Nanobody design against a peroxidase-related enzyme from Chloroflexota bacterium

Target sequence: MAWIRTVDPEDAEGRLAEAYGWQARRLGRPTEFTMLGSLDADLVHARLQLYRASENVPSRLSGAQRLLISYLTSILNATPHCASLARTQLCGIGHDALVRALDQGDYSALDEADAGLARYVEKLTLHPGEMAEADVAALRAVGFDDLDILDANNQCAHLNYTNRVANGLGLLGEAAMDERSGDRVPG

Starting nanobody, numbered sequentially along the chain: QVQLVESGGGLVQAGGSLRLSCAASGINLSFFLNGWYRQAPGKERELVAGISPGNDSTYYADSVKGRFTISRDNAKNTVYLQMNSLKPEDTAVYYCAAVPEIPDFYAYWGQGTQVTVSS

Backbone model:
């Protein structure tokens, strides 16, 4: 339950109803994360535009690598809502071992590219003021090009934003797949 | 490698029925929202029917309620759309998807199958 007032889908009008409609056409209902911004429809529209753009970056990152970034960011920020969604998706595509390695903070079992991403995400999340050109060079050294690096940076930064919104407004429980009346998409 | 393959589309007369199938590999569908989406020319792709991960709760767009039924066979890793009482307005390319519910995450899509309903 959010710590501020939100607008239920049934009560949405105008620009908020448009934003909710876009997400409903994609997911069947607006997500819990989307509803957290519902008092400001322009904010919701902006978040959905960024979400859409970020989803479609034509980098070479795999789906598992994008989930790695999301999951690791979320566990480092103690954000069970976002972490549970990413963990379920990783398991859904057969990456249980990656989840275990990330839970343990043990990147030695990962291949070079995934370990490089994990180290980059960890430093960017926990020590953003200490980033240096060498951190980008390390990603190049394991095979990422500039578009891949931009995508990874944006994914991590966007999840840091999302984690703060969720935790800061009371979206603290693991994502409920089916527990809320009328809500199909935790998020 | 994740792959979703639709089958069962085609040409049918109004009032008829079709059953669409979507077989998945490289992904466990039970962990995702599984959906059938459709896109008519010049329109955005829209969710027509969905089935939730976990408890198999279903969603239907108002335009298809009572006519379409989504189901999932976890043992075969396959999702189905039974389409009855078809109307010309149902004409579209139908896509199967496994949709993550996290922001910044892309869905896994099939190639699509054409459904054409003639009067």
């Amino acid at each position: 339950m959010a710590w501020i007032r939100t607008v239920d889908p049934e009560d949405a009008e105008g620009r908020l109803a448009e934003a909710y409609g876009w997400q409903a056409r994609r997911l069947g209902r607006p997500t819990e994360f989307t509803m957290l911004g519902s008092l400001d429809a322009d904010l919701v529209h902006a978040r959905l535009q960024l979400y859409r753009a970020s989803e479609n970056v034509p980098s070479r990152l795999s789906g598992a690598q994008r989930l790695l970034i999301s999951y690791l960011t979320s566990i480092l920020n103690a954000t069970p809502h976002c972490a549970s969604l990413a963990r379920t998706q990783l398991c859904g595509i057969g990456h249980d071992a990656l989840v275990r390695a990330l839970d343990q903070g043990d990147y030695s079992a990962l291949d070079e590219a995934d370990a490089g991403l994990a180290r980059y995400v960890e430093k960017l999340t926990l020590h953003p003021g200490e980033m240096a050109e060498a951190d980008v060079a390390a990603l190049r050294a394991v095979g990422f090009d500039d578009l891949d690096i931009l995508d990874a940076n944006n994914q991590c930064a966007h999840l840091n934003y999302t984690n703060r919104v969720a935790n800061g407004l009371g979206l603290l429980g693991e994502a409920a797949m089916d527990e809320r009346s009328g809500d199909r998409v935790p998020g | 490698q994740v792959q979703l393959v639709e089958s069962g589309g085609g040409l049918v007369q109004a009032g008829g029925s079709l059953r669409l199938s979507c077989a998945a590999s490289g992904i466990n569908l039970s962990f995702f929202l599984n959906g059938w989406y459709r896109q008519a020319p010049g329109k955005e792709r829209e969710l027509v029917a969905g089935i939730s991960p976990g408890n198999d709760s279903t969603y239907y767009a108002d335009s298809v309620k009572g006519r379409f039924t989504i189901s999932r066979d976890n043992a075969k890793n396959t999702v189905y759309l039974q389409m009855n009482s078809l109307k010309p307005e149902d004409t579209a390319v139908y896509y199967c998807a496994a949709v993550p519910e996290i922001p910044d995450f892309y869905a896994y899509w099939g190639q699509g199958t054409q459904v054409t309903v003639s009067s």

All structures and outcomes here come from computed predictions, not from measurements.

1. Q: How would you characterise the impact of Asn28Thr/Asn55Gly on the bound state? A: It is predicted to be essentially unaltered, so the starting nanobody remains the baseline. In CDR1, Thr28 loses packing against target Gly92 but keeps their backbone hydrogen bond, which needs no particular side chain. In CDR2, Gly55 gives up the contact with target Asp178.

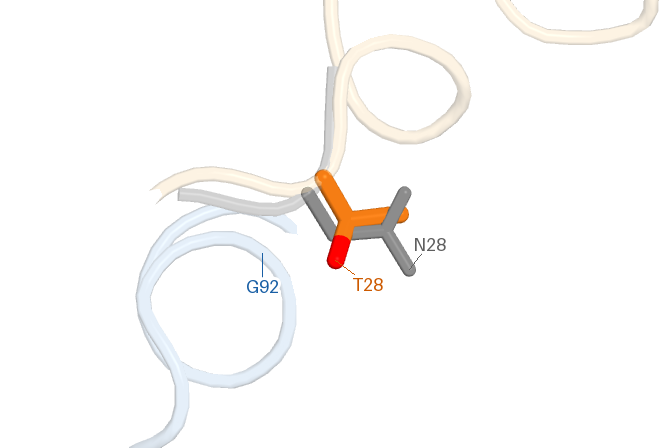
Asn28Thr beside target Gly92, with the old side chain gray, the new one orange and the target blue. The close-ups each come from a single predicted structure, whose polar contacts are dashed; a bond that most other predictions lack is treated as absent in the text.

2. Q: Does Phe31Asp/Phe32Leu reduce binding to the target? A: Yes, predicted binding falls, and the baseline stays. The CDR1 phenylalanines cover target Thr88, Gln89, Cys91, Gly92 and Ile93. The variant cannot be placed reliably, but a charged aspartate and a smaller leucine probably cover this helix end less well.

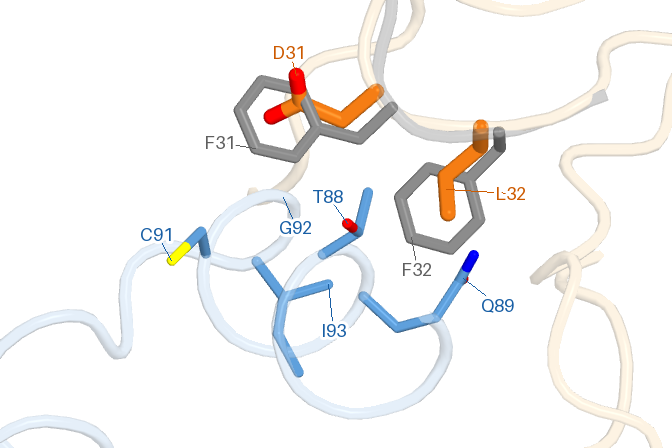
Phe31Asp/Phe32Leu laid onto the baseline pose, near target Thr88, Gln89 and Ile93.

3. Q: Which better describes Asn28Thr/Asn55Glu: a stronger binder than the baseline, or a weaker one? A: A stronger binder, as modelled, and it becomes the baseline. Thr28 keeps the backbone bond to target Gly92, and binder Val2 gains contact with target Ile93. Only position 55 differs from design 1, which points to the glutamate, yet Glu55 has no lasting target partner, so its contacts do not explain the gain.

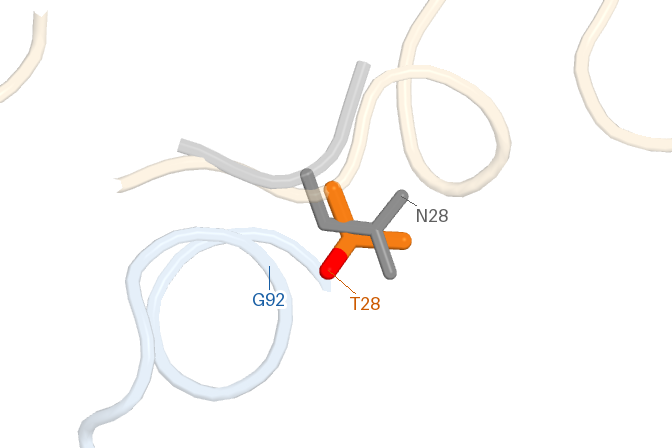
Asn28Thr next to target Gly92.

4. Q: Would Gly26Val/Phe31Val/Glu101Val tighten or loosen the grip on the target? A: Loosen it greatly, the prediction says, so the baseline stands. Binder Gly26 and CDR3 Glu101 only graze the target, whereas Phe31 lies against target Thr88, Cys91 and Gly92. Losing that ring is a plausible cause, although the mutations are not separated and no dependable bound arrangement emerges.

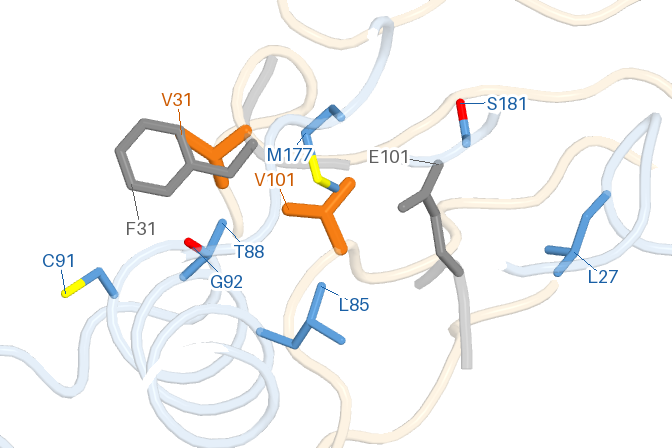
Phe31Val/Glu101Val overlaid on the baseline pose, with target Leu85, Thr88, Cys91 and Met177.

5. Q: What does Gly26Arg/Pro100Phe/Asp104Glu do to the bound state? A: It is predicted to stabilise it greatly, and this design becomes the baseline. The nanobody shifts position. In CDR3, Phe100 keeps proline's contact with target Gln89 and also reaches target Gly63 and Leu67. Glu104 trades target His158 for a hydrogen bond to target Gln23 and packing against target Tyr51. Binder Arg26 still only brushes the surface. The larger nonpolar ring and longer acidic side chain probably help, but their shares are unknown.

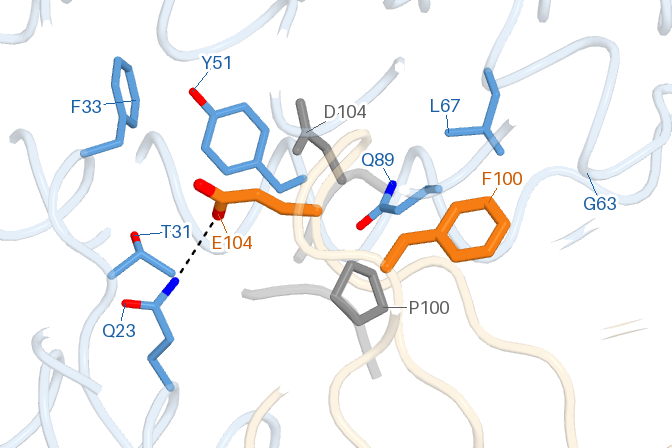
Pro100Phe/Asp104Glu among target Gln23, Tyr51, Gly63, Leu67 and Gln89.

6. Q: Does Ser57Thr/Tyr108Arg reduce binding to the target? A: Yes, computed binding drops sharply, and neither mutation is kept. Position 57 in CDR2 has no stable contact before or after. In CDR3, Tyr108 rests on target Ile93, whereas Arg108 loses that contact and the nanobody moves. A charged side chain is probably a poor partner for this nonpolar spot.

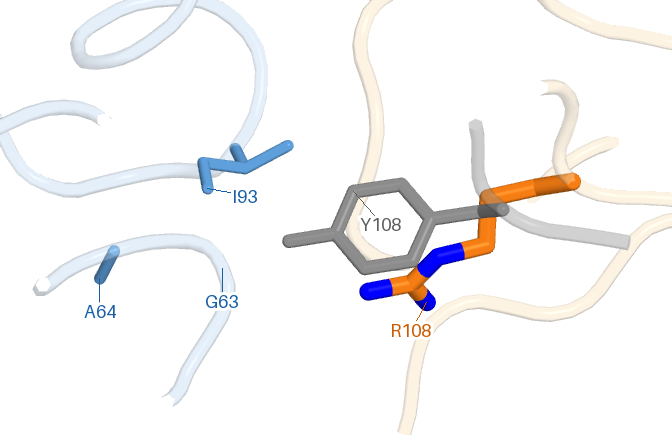
Tyr108Arg with target Gly63, Ala64 and Ile93.

7. Q: Is the Thr28Leu/Tyr108Phe variant a stronger binder than the baseline, or a weaker one? A: A weaker one by prediction, so it is set aside. Leu28 keeps the backbone bond to target Gly92 but packs against target Val185 instead, while Phe108 still meets target Ile93. Each mutation removes a hydroxyl group, but the contacts offer no clear explanation.

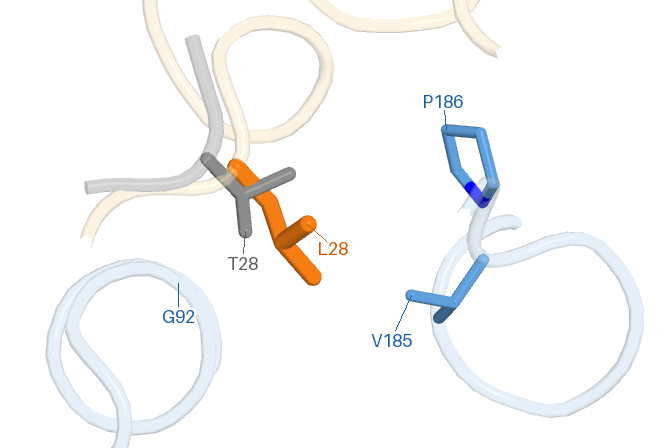
Thr28Leu near target Gly92, Val185 and Pro186.

8. Q: Would Pro53Ile/Tyr106Ser tighten or loosen the grip on the target? A: It is expected to loosen it greatly, leaving the baseline unchanged. In CDR2, Ile53 touches target Met177 as proline does. In CDR3, Tyr106 lies against target Gly63 and Arg66, but the small Ser106 merely skims target Glu55. Binder Phe100 also loses target Gly63. The missing tyrosine ring seems the likelier cause.

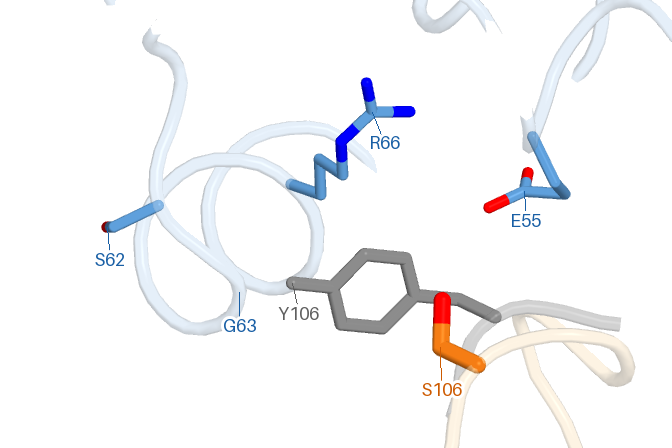
Tyr106Ser beside target Glu55, Gly63 and Arg66.

9. Q: How would you characterise the impact of Leu33Val/Pro53Ala on the bound state? A: The modelled bound state is stabilised, and both mutations join the baseline. Val33 in CDR1 keeps contact with target Leu27, while Ala53 lets go of target Met177. Binder Tyr59 now packs against target Leu27 and hydrogen-bonds to the backbone of target Arg26, replacing a bond from binder Tyr37. The smaller side chains may let this edge of the interface settle better.

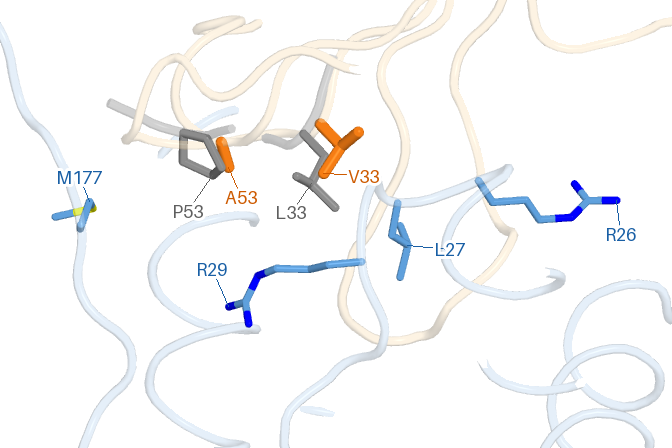
Leu33Val/Pro53Ala with target Arg26, Leu27 and Met177.

10. Q: Does Gly54Asn/Glu101Asp reduce binding to the target? A: Yes, it is predicted to, and the baseline stays. Position 54 in CDR2 hardly reaches target Asp178 either way. Asp101 keeps its backbone bond to target Gln89 and adds packing there and on target Leu85. However, binder Phe100 loses target Gln89, and binder Tyr59 loses target Arg26 and Leu27, which may outweigh the local gain.

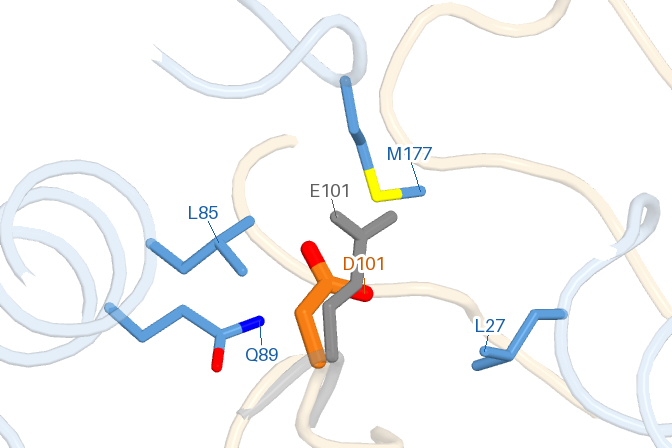
Glu101Asp near target Leu85 and Gln89.

11. Q: Which better describes Tyr59Leu/Phe105Trp: a stronger binder than the baseline, or a weaker one? A: A weaker one, as computed, so it is not carried forward. Leu59 in CDR2 touches target Arg25 but has no hydroxyl to replace tyrosine's hydrogen bonds to the backbone of target Arg26 and Gly28. Trp105 in CDR3 keeps target Trp22, Arg26 and Tyr51 and adds target Arg52 and Glu55. Those additions apparently fail to compensate, or the bulkier ring carries its own cost.

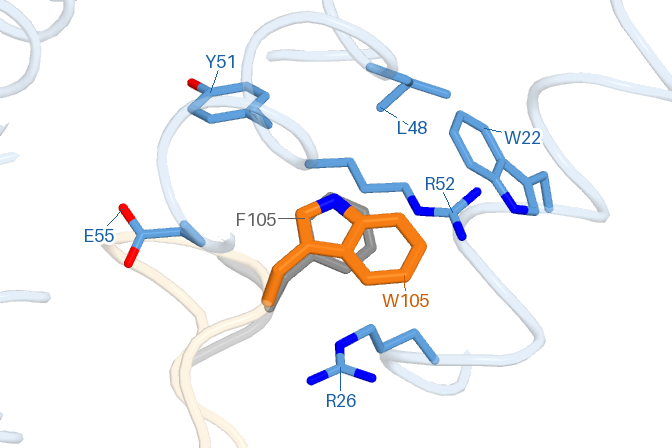
Phe105Trp among target Trp22, Arg26, Tyr51, Arg52 and Glu55.

12. Q: Would Gly54Asn/Ile102Leu/Glu104Phe tighten or loosen the grip on the target? A: The predicted grip is much looser, and the baseline stands. In CDR3, Ile102 fits against target Cys82, Leu85, Ala86 and Leu159, of which Leu102 retains only Leu85. Phe104 loses the hydrogen bond to target Gln23 and moves towards target His158 as the nanobody shifts. Asn54 stays peripheral. Either CDR3 mutation could account for the loss.

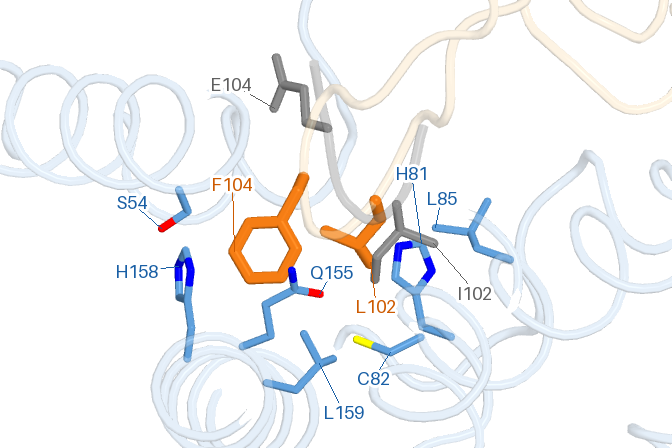
Ile102Leu/Glu104Phe with target Cys82, Leu85, His158 and Leu159.

13. Q: How does Ile102Arg/Tyr108Arg affect the bound state? A: It is predicted to be strongly destabilised, so the baseline is retained. Ile102 occupies the nonpolar patch around target Leu85, and Tyr108 covers target Ile93. No trustworthy placement is found for the variant, but burying positive charges at such sites is probably costly.

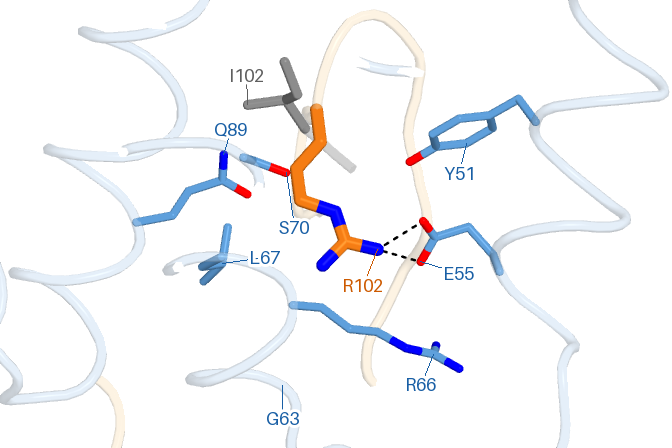
Ile102Arg with target Tyr51, Glu55, Leu67 and Gln89.

14. Q: Does Phe31Asn/Val33Trp/Tyr106Ser reduce binding to the target? A: Yes, modelled binding falls steeply, and the mutations are dropped. Asn31 hydrogen-bonds to the backbone of target Thr88 but loses target Cys91 and Glu179. Ser106 exchanges packing on target Gly63 and Arg66 for hydrogen bonds to target Arg26 and Glu55. Trp33 still meets target Leu27, while binder Tyr59 no longer does. The new polar contacts seem unable to replace the lost aromatic packing.

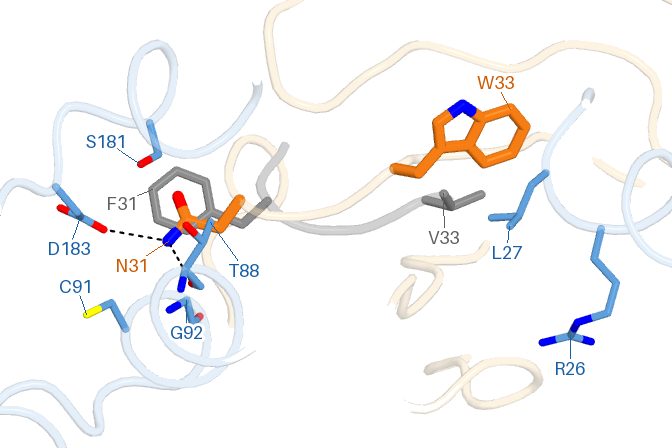
Phe31Asn/Val33Trp near target Leu27, Thr88, Cys91 and Gly92.

15. Q: Is Tyr59Gln/Ile102Gln a stronger binder than the baseline, or a weaker one? A: It is predicted to be weaker, so the baseline stays. Gln59 bonds to the target backbone at Ala24 instead of Arg26 and Gly28. Gln102 gains a hydrogen bond to target Tyr51 but loses target Cys82, Ala86 and Leu159. A polar amide probably suits that patch less well than isoleucine.

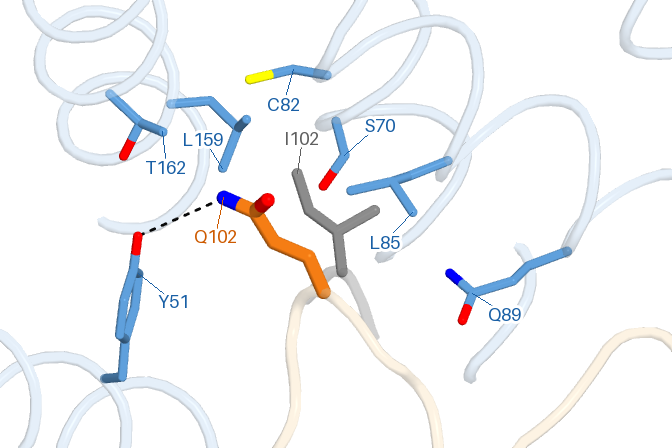
Ile102Gln among target Tyr51, Cys82, Leu85 and Leu159.

16. Q: Would Pro103Tyr/Tyr106Leu tighten or loosen the grip on the target? A: Loosen it, by prediction, and neither mutation is kept. Pro103 in CDR3 makes only glancing contact, whereas Tyr103 packs against target Glu55, Arg66, Leu67 and Ser70 and adds hydrogen bonds. Leu106 keeps target Arg66 but swaps target Gly63 for Glu55, and binder Tyr59 loses its bond to target Arg26 and its neighbouring packing. These losses may outweigh the new contacts.

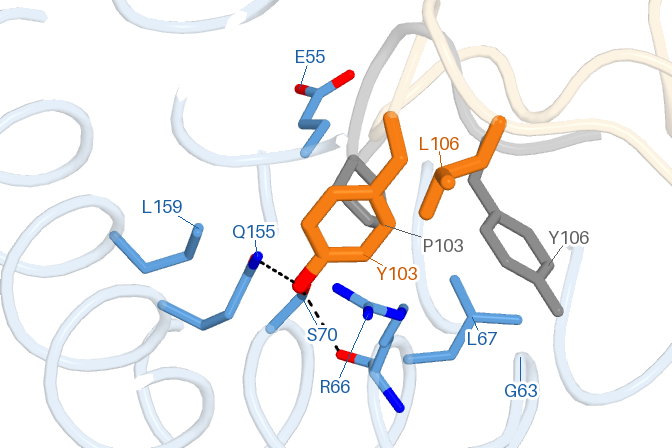
Pro103Tyr/Tyr106Leu beside target Glu55, Arg66, Leu67 and Ser70.

17. Q: How would you characterise the impact of Thr28Leu/Ile102Met on the bound state? A: The computed bound state is greatly destabilised, and the baseline holds. Leu28 keeps the backbone bond to target Gly92 but not the packing. Met102 preserves most of isoleucine's contacts, losing target Ala86, while binder Tyr59 again parts from target Arg26 and Leu27. Isoleucine's branched shape may matter, but Leu28 also appears in design 7, so the cause is unresolved.

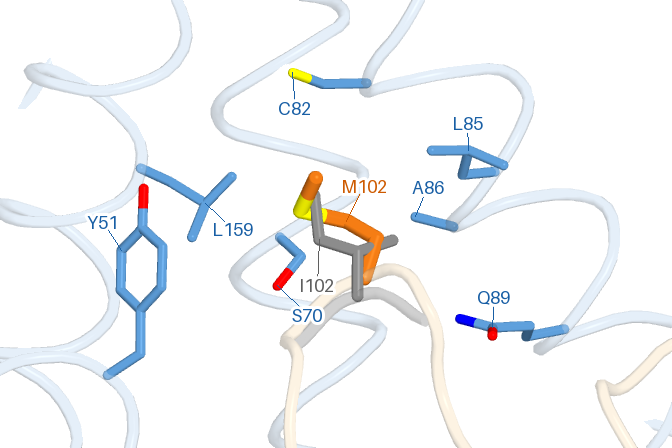
Ile102Met with target Cys82, Leu85, Ala86 and Leu159.

The best design overall is design 9, which carries Gly26Arg/Asn28Thr/Leu33Val/Pro53Ala/Asn55Glu/Pro100Phe/Asp104Glu and is predicted to bind far better than the starting nanobody.

Its sequence: QVQLVESGGGLVQAGGSLRLSCAASRITLSFFVNGWYRQAPGKERELVAGISAGEDSTYYADSVKGRFTISRDNAKNTVYLQMNSLKPEDTAVYYCAAVFEIPEFYAYWGQGTQVTVSS

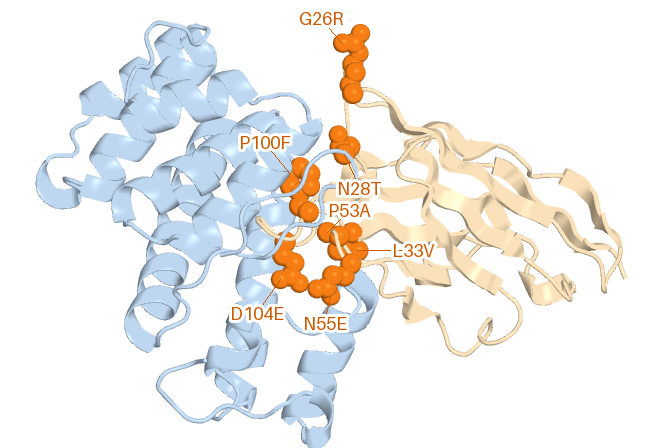
The whole final complex, with the target pale blue, the binder pale orange and the side chains that differ from the start as orange spheres.

For this target, the predictions favour a CDR3 rich in nonpolar and aromatic side chains. Binder Ile102 fits target Cys82, Leu85, Ala86 and Leu159, and every design replacing it fares worse, though always alongside other mutations. Around it, Phe100 covers target Gly63, Leu67 and Gln89; Phe105 meets target Trp22, Arg26 and Tyr51; Tyr106 lies on target Gly63 and Arg66; and Tyr108 rests on target Ile93. In CDR1, the rings of Phe31 and Phe32 cover the helix end around target Gly92.

The favoured polar contacts run from binder Glu104 to target Gln23, from binder Tyr59 to the target backbone at Arg26 and Gly28, and from the binder backbone to target Gln89 and Gly92. Smaller residues at binder positions 33 and 53 are favoured as a pair, and so is glutamate at 55, for reasons the contacts leave open.

The predictions argue against putting charges on the nonpolar patches, or trading interface rings for small or polar side chains. They also suggest checking the whole interface after each mutation, since several designs that gain contacts locally lose those of binder Tyr59 and are expected to bind more weakly.